# An antibody Fv against a lipoyl-binding domain from Vagococcus acidifermentans

The starting design was an antibody Fv that sat across a glutamate-rich surface of strands and loops on its target, a lipoyl-binding domain-containing protein from Vagococcus acidifermentans.

Target sequence: MNDMKQQVTYPQLSQKSDKGMLVAWHKEVGQPVTAGEVLYEVETEKAVHQIESLYSGILAEVLKEEGEELTNGDILALIEEVVS

Starting design: VH: EVQLQESGPSLVKPSQTLSLTCSVTGDSITGKAWSWIRKFPGNKLEYMGYIWSEEYKYYHPSLKSRISITRDTSKNQYYLQLNSVTTEDTATYYCARIPGRYWGQGTSVTVSS VL: DIVLTQSPATLSVTPGDSVSLSCRASQSVSSSLHWYQQKSHESPRLLIKYASTLLSGIPSRFSGSGSGTDFTLSINSVETEDFGMYFCQQRSGRLATFGGGTKLEIK

Predicted structure:
Amino acid sequence: MNDMKQQVTYPQLSQKSDKGMLVAWHKEVGQPVTAGEVLYEVETEKAVHQIESLYSGILAEVLKEEGEELTNGDILALIEEVVS
Amino acid sequence: EVQLQESGPSLVKPSQTLSLTCSVTGDSITGKAWSWIRKFPGNKLEYMGYIWSEEYKYYHPSLKSRISITRDTSKNQYYLQLNSVTTEDTATYYCARIPGRYWGQGTSVTVSS
Amino acid sequence: DIVLTQSPATLSVTPGDSVSLSCRASQSVSSSLHWYQQKSHESPRLLIKYASTLLSGIPSRFSGSGSGTDFTLSINSVETEDFGMYFCQQRSGRLATFGGGTKLEIK
């Protein structure tokens, strides 16, 4: 397989805290993801944020479950892009 | 193995506060979100709210004025307080870890004079 | 508020029948729709996550389908241990909501 796996990382969403809670995944392993689609939701101290995918491909692996605490820079998932 | 167990009174009088404890074994409660869910007579489920830290909690809007969810990480426990109960709060109360794979056995609470 | 409407409220069947249970959401929940079984005197048991993914240990006669607003739980050839309540749950946003449930009972 010649696919590159892209890391979905948790971005900094709050200047005051590097923590969030993974509220919901919008996709499951094996499902296609298009760049710009909402991929997951995360709660910070201020709000729930819907986070869009930066990549198109197949959601290959999920590394954080709903209800888990996230810290800035955490790798949440892998998306397998098809490179031609 | 993660296990959750509810404890507290089975009978509470109207206008009093219902207080329940969820004891968690097999994992630390820090770094994860923990919820309370109740089932009314007639089999309707209501998600009451959750806590993932002392600063980050969320409650069902209909309960917001009278619910409190707290935790004690040193005891590995989290708690439900529901103020000013009425007979409509009679239900089986469950603690559960989000996303909902792990549930306690449930504790039946009757609100009656 | 996302409202989940389950139908029918009660489904009376004979063991061996195949059945489908419906769950409809008032707005899209994408694939964040999950199915629970609850038998008398037991805690809810997660059967299917993300509309169609069977949890380990759940019999293959259970299946789920749908996305967005319309979801179905199917049981191929109901067995006697399958009778009980079935709830759908969505987890989009801060607060999960449950459907009103479908009671699967013996005819």

All structures and changes in binding described here came from computational prediction, and none was measured. Numbering is sequential along each chain; H: and L: mark the antibody's heavy and light chains, and target residues have no prefix.

CDR-H1 made backbone hydrogen bonds with Gly67 and Glu69. CDR-H2 covered Lys19 through Met21 and reached Glu43 and Glu45, while CDR-H3 rested on Glu66 and Gly67. The light chain met Trp25, Glu41, Val48 and Glu66. Each round modified the best design so far, the incumbent, and was judged against it.

## Round 1: lysine in place of L:Arg94

L:Arg94, in CDR-L3, lay against Val48. Substituting lysine was predicted to be deleterious, and the variant had no reliable docked position. Since the positive charge was preserved, arginine's longer reach or flat guanidinium group may have mattered.

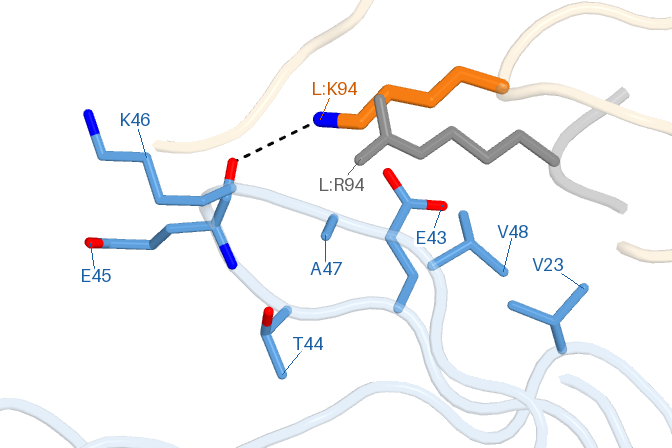
Lysine in place of L:Arg94 near Glu43, Lys46 and Val48, with the old side chain gray, the new one orange and target residues blue. In every panel, a dashed line is a polar contact in that particular model; the text counts only contacts that most of the models share.

## Round 2: serine in place of H:Tyr50

H:Tyr50, in CDR-H2, packed against Met21 and Glu43 and hydrogen-bonded to the latter. With serine, predicted binding was much weaker, and the complex could not be modelled with confidence. Serine retains a hydroxyl but is probably too short to reach the carboxylate or fill the ring's space.

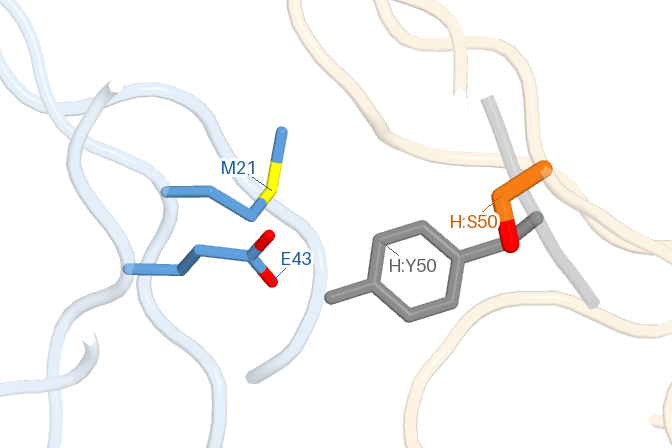
Serine in place of H:Tyr50, with Met21 and Glu43.

## Round 3: arginine in place of L:Gly93

The backbone of L:Gly93, in CDR-L3, formed a hydrogen bond to Glu41. Arginine here was predicted to be strongly deleterious, leaving the binding mode uncertain. A positive charge might seem suited to a nearby glutamate, but the loop may have needed glycine's small size or backbone freedom.

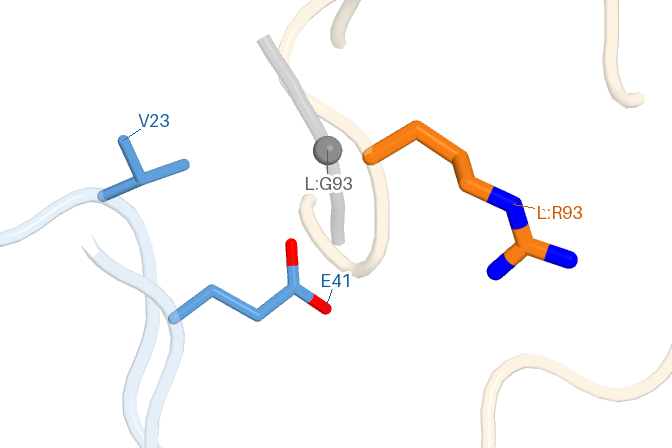
Arginine in place of L:Gly93, laid onto the earlier design's pose beside Val23 and Glu41.

## Round 4: glycine in place of H:Pro99

H:Pro99, in CDR-H3, leaned on Glu66. Predicted binding was stronger with glycine, and this variant became the incumbent.

The glycine only grazed Val23 and Glu66, but H:Arg101 gained salt bridges to Glu28 and Glu66, and L:Lys49 hydrogen-bonded to the Lys27 backbone. H:Tyr50 lost its packing against Glu43. Removing the proline ring plausibly let the loop settle and bring its arginine toward the acidic surface.

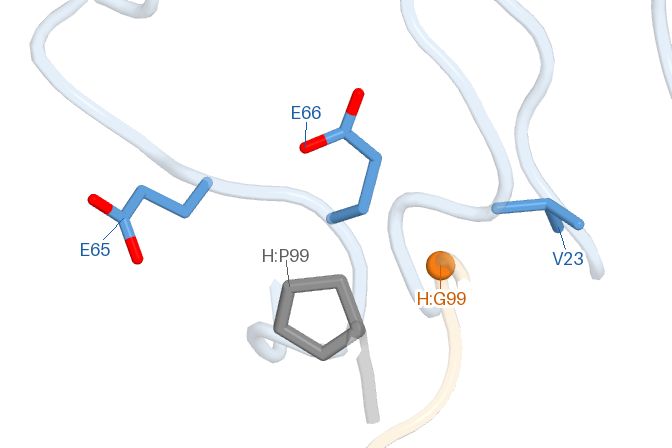
Glycine in place of H:Pro99, with Val23, Glu65 and Glu66.

## Round 5: phenylalanine in place of H:Tyr50

In the incumbent, H:Tyr50 still touched Met21 and hydrogen-bonded to Glu43. Phenylalanine was predicted to be deleterious and was not kept. Its ring stayed on Met21, but without the hydroxyl it offered Glu43 no hydrogen bond, which was the likely cost.

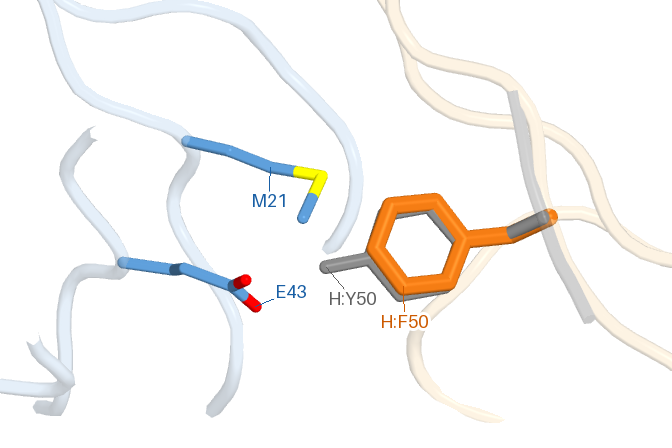
Phenylalanine in place of H:Tyr50, with Met21 and Glu43.

## Round 6: histidine in place of H:Tyr50

The same tyrosine, bridging Met21 and Glu43, was next exchanged for histidine. The substitution was predicted to be beneficial and was carried forward.

Histidine both hydrogen-bonded to Glu43 and packed against it, though it gave up Met21. H:Trp52 switched its hydrogen bond from Glu69 to Glu43 and gained contact with Lys19, H:Ala33 closed onto Gly67, and light-chain hydrogen bonds to Lys27 and Glu28 were lost. Taken with serine and phenylalanine, this suggested that the position needed a ring able to donate a hydrogen bond, with the compact imidazole perhaps letting its neighbors fit better.

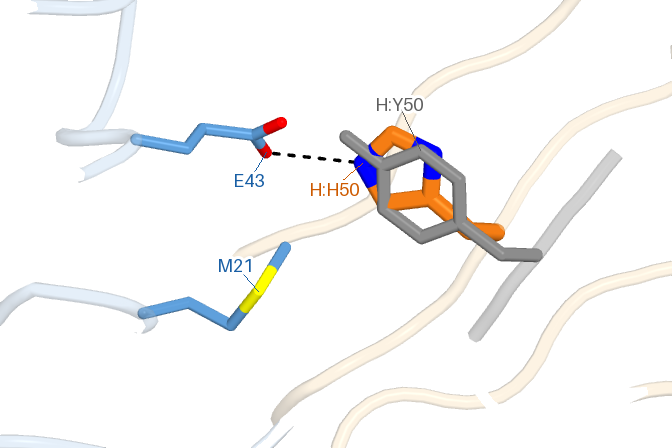
Histidine in place of H:Tyr50, with Met21 and Glu43.

## Round 7: lysine in place of L:Ser32

L:Ser32, in CDR-L1, made only glancing contact with Glu41 and Gln50. Lysine gave weaker predicted binding, so the incumbent stood. The new side chain lay against Gln50 without pairing with Glu41, and may have brought a charge into the interface with nothing to compensate it.

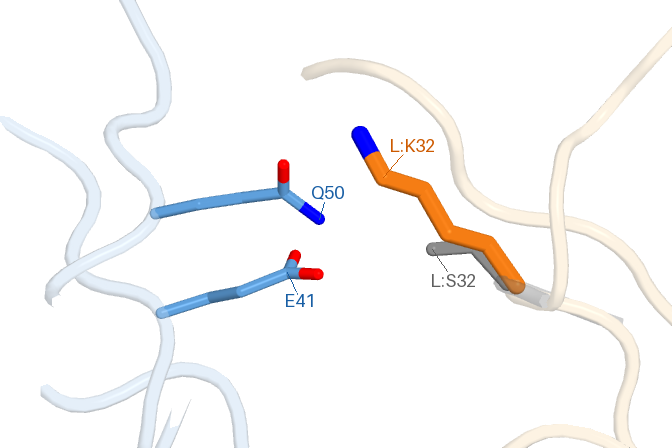
Lysine in place of L:Ser32, with Glu41 and Gln50.

## Round 8: phenylalanine in place of H:Ile98

H:Ile98, in CDR-H3, sat on Met21 and Gly67. Phenylalanine was predicted to be neutral and was not adopted. The ring kept both contacts and extended to Val23, while L:Arg91 lost its own contact with Val23, so gain and loss may have cancelled.

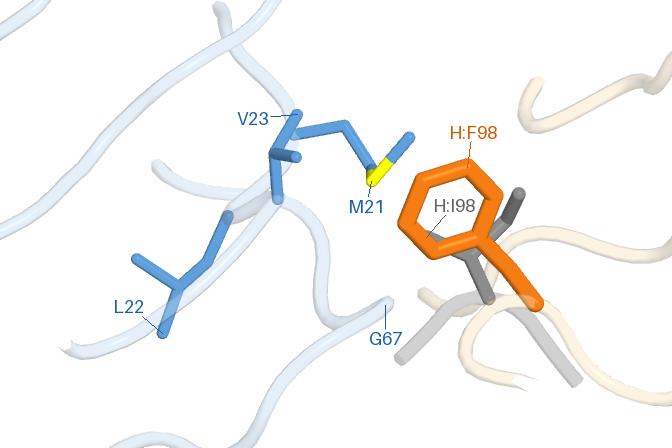
Phenylalanine in place of H:Ile98, with Met21, Leu22, Val23 and Gly67.

## Round 9: serine in place of H:Gly99

H:Gly99 lightly brushed Val23 and Glu66. With serine, predicted binding was weaker, and glycine stayed. Serine pressed against Glu66, as proline had, and L:Arg91 came away from Val23. Both residues fared worse than glycine, suggesting that even a small side chain hindered the loop's fit.

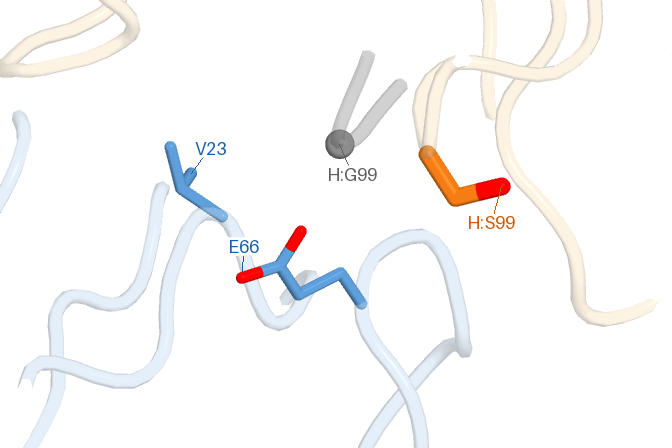
Serine in place of H:Gly99, with Val23 and Glu66.

## Round 10: leucine in place of H:Ile98

The isoleucine resting on Met21 and Gly67 was changed to its isomer, leucine. This was predicted to be strongly deleterious. Leucine touched Val23 and Gly67 but left Met21, and L:Arg91 again lost Val23. Because the neutral phenylalanine variant shared that last loss, uncovering Met21 was the likelier explanation.

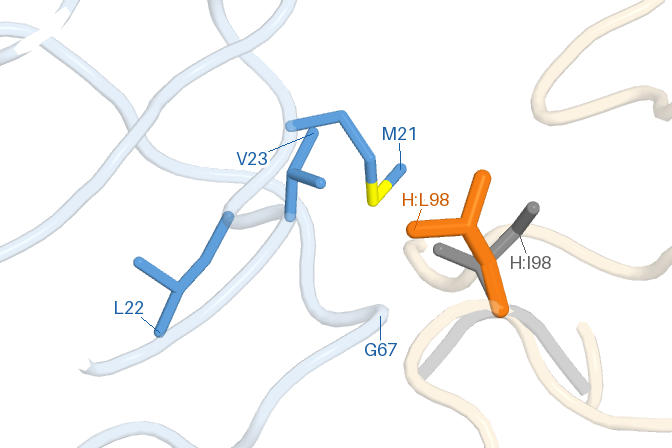
Leucine in place of H:Ile98, with Met21, Leu22, Val23 and Gly67.

## Round 11: histidines in place of H:Ala33 and L:Gly93

H:Ala33 nestled against Met21 and Gly67, sharing a backbone hydrogen bond with the latter, while L:Gly93 now just skimmed Val48. With histidine at both positions, predicted binding was much weaker, and no dependable pose emerged. Crowding was plausible at either site, but the two effects could not be separated.

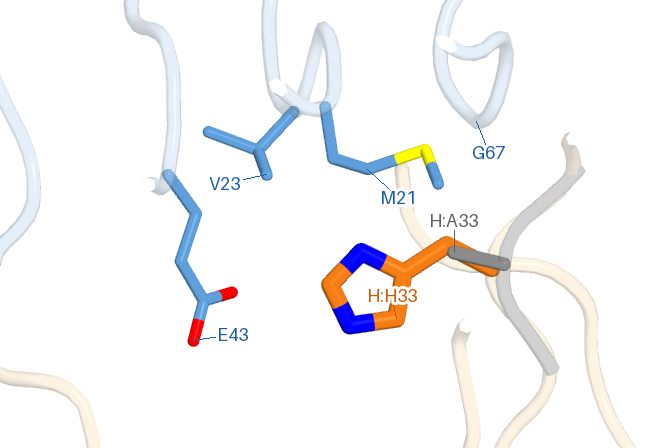
Histidine in place of H:Ala33, with Met21, Val23, Glu43 and Gly67.

## Round 12: leucine in place of H:Ile98 and asparagine in place of L:Arg94

H:Ile98 covered Met21 and Gly67, and L:Arg94 by now ran along Glu43 and Lys46, hydrogen-bonding to the Glu45 backbone. The pair of substitutions was predicted to be strongly deleterious.

Leucine again left Met21 for Val23, and asparagine traded arginine's contacts for a hydrogen bond to Glu43. H:His50 and H:Trp52 loosened their hold on Glu43, and H:Ala33 its packing on Gly67, despite new hydrogen bonds elsewhere to Glu28 and Glu65. Leucine alone had already been very costly, so asparagine's share remained unclear.

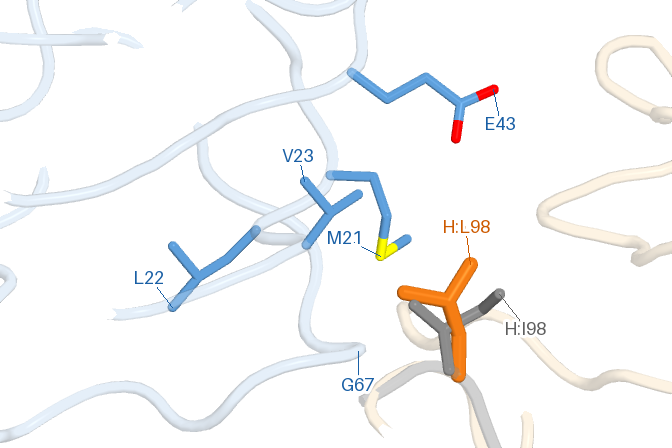
Leucine in place of H:Ile98, with Met21, Leu22, Val23, Glu43 and Gly67.

## Round 13: phenylalanine in place of H:Ile98 and lysine in place of L:Ser32

H:Ile98 lay on Met21 and Gly67, and L:Ser32 at the fringe of Glu41 and Gln50. Replacing them together was predicted to be beneficial, and the double variant became the incumbent.

Phenylalanine spanned Met21, Val23, Glu66 and Gly67, and this time lysine formed a salt bridge with Glu41. H:His50 gained Met21, H:Arg101 paired with Glu65, and L:Tyr50 packed against Glu66. L:Lys49 lost its salt bridges to Glu28 and Glu66, and H:Lys32 its contact with Glu68. Neither substitution had helped alone, so the gain belonged to the combination; the ring may have shifted the Fv enough for lysine to find its partner.

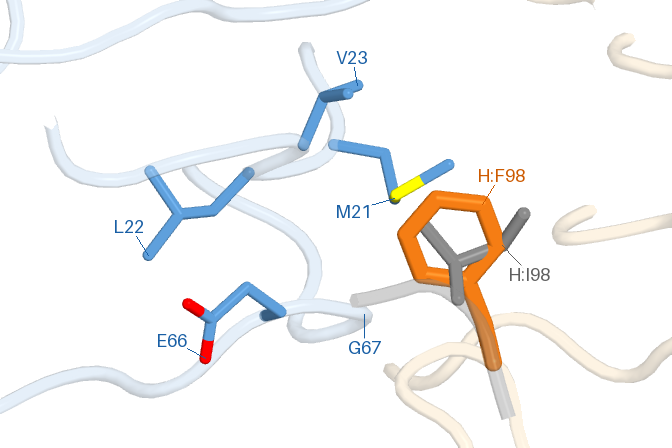
Phenylalanine in place of H:Ile98, with Met21, Leu22, Val23, Glu66 and Gly67.

## Round 14: arginine in place of H:Gly31

H:Gly31, in CDR-H1, made a backbone-to-backbone hydrogen bond with Glu69. Arginine left predicted binding about the same and was not retained. It preserved that bond and added salt bridges to Glu69 and Asp74, but it also approached the like-charged Lys64, and L:Tyr50 lost its packing on Trp25. These costs may have offset the new ion pairs.

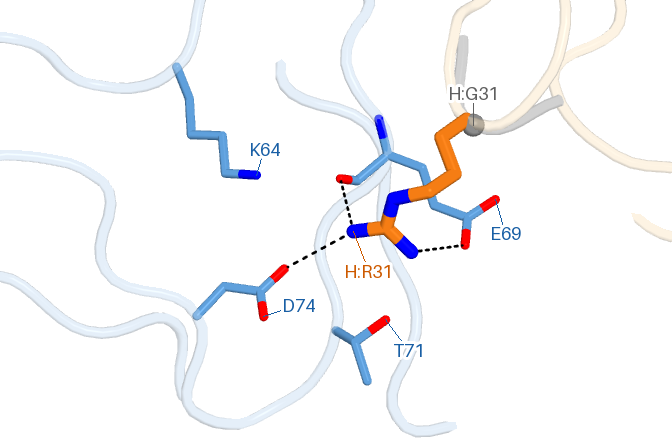
Arginine in place of H:Gly31, with Lys64, Glu69, Thr71 and Asp74.

## Round 15: leucine in place of L:Ser30

L:Ser30, in CDR-L1, had no consistent contact with the target. Leucine was predicted to be neutral, and the incumbent remained. It too stayed clear of the target, apparently with nothing to pack against.

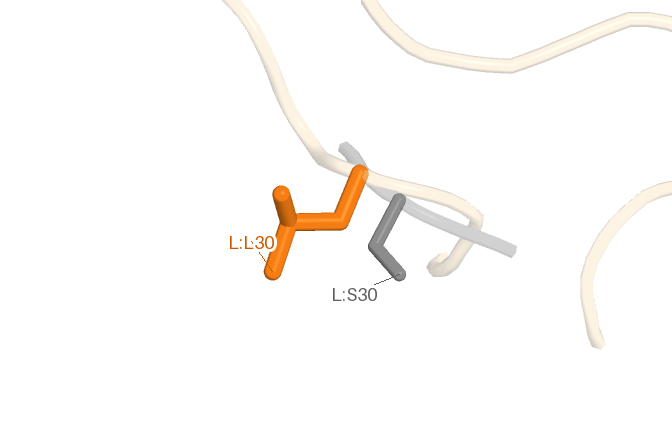
Leucine in place of L:Ser30, with no target residue close enough to draw.

## Round 16: lysine in place of L:Ser52

L:Ser52, in CDR-L2, likewise stood apart from the target. Predicted binding was essentially unchanged with lysine, which was not kept. It found no stable partner, suggesting that positive charge out of reach of a carboxylate added little.

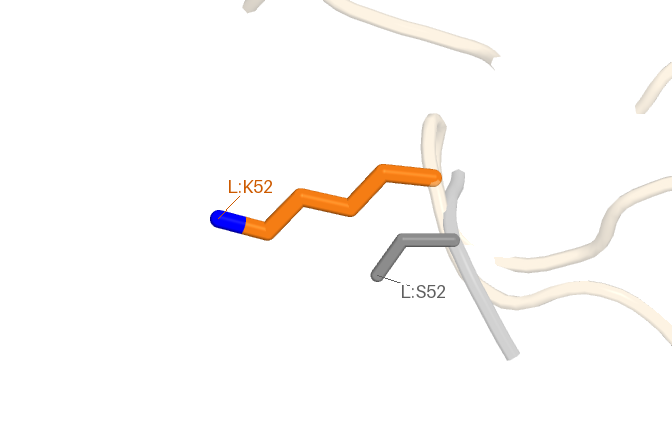
Lysine in place of L:Ser52, with no target residue close enough to draw.

## The final design

The best design overall came from round 13 and carried H:His50, H:Phe98, H:Gly99 and L:Lys32. Its interface was modelled with confidence, and its predicted binding was much stronger than that of the starting design.

Final design: VH: EVQLQESGPSLVKPSQTLSLTCSVTGDSITGKAWSWIRKFPGNKLEYMGHIWSEEYKYYHPSLKSRISITRDTSKNQYYLQLNSVTTEDTATYYCARFGGRYWGQGTSVTVSS VL: DIVLTQSPATLSVTPGDSVSLSCRASQSVSSKLHWYQQKSHESPRLLIKYASTLLSGIPSRFSGSGSGTDFTLSINSVETEDFGMYFCQQRSGRLATFGGGTKLEIK

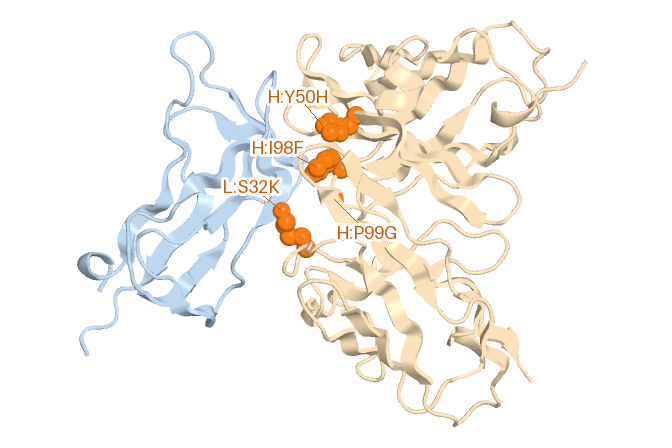
The whole final complex, with the target pale blue, the binder pale orange and the side chains that differ from the start as orange spheres.

## What the target wanted from a binder

The predictions favored covering the nonpolar patch at Met21, Val23 and Gly67 while giving the surrounding glutamates well-placed partners. H:Phe98, H:Ala33 and H:Trp52 supplied that cover, with CDR-H1 hydrogen-bonded to the backbone of Gly67 and Glu69. Glu43 was best served by a hydrogen-bonding ring, histidine ahead of tyrosine, at H:50. Glycine was preferred at H:99, and arginine over lysine at L:94, where it lay along Glu43, Lys46 and Val48. Around the rim, H:Arg97 and H:Arg101 paired with Glu65, L:Tyr50 engaged Trp25 and Glu66, and L:Lys32 reached Glu41, although that lysine helped only alongside H:Phe98.

The predictions disfavored leucine at H:98, serine or phenylalanine at H:50, and proline or serine at H:99. Bulk at L:93 also fared poorly, whether alone or together with bulk at H:33. Despite the acidic surface, extra positive charge brought no predicted gain when it lacked a partner or came close to Lys64.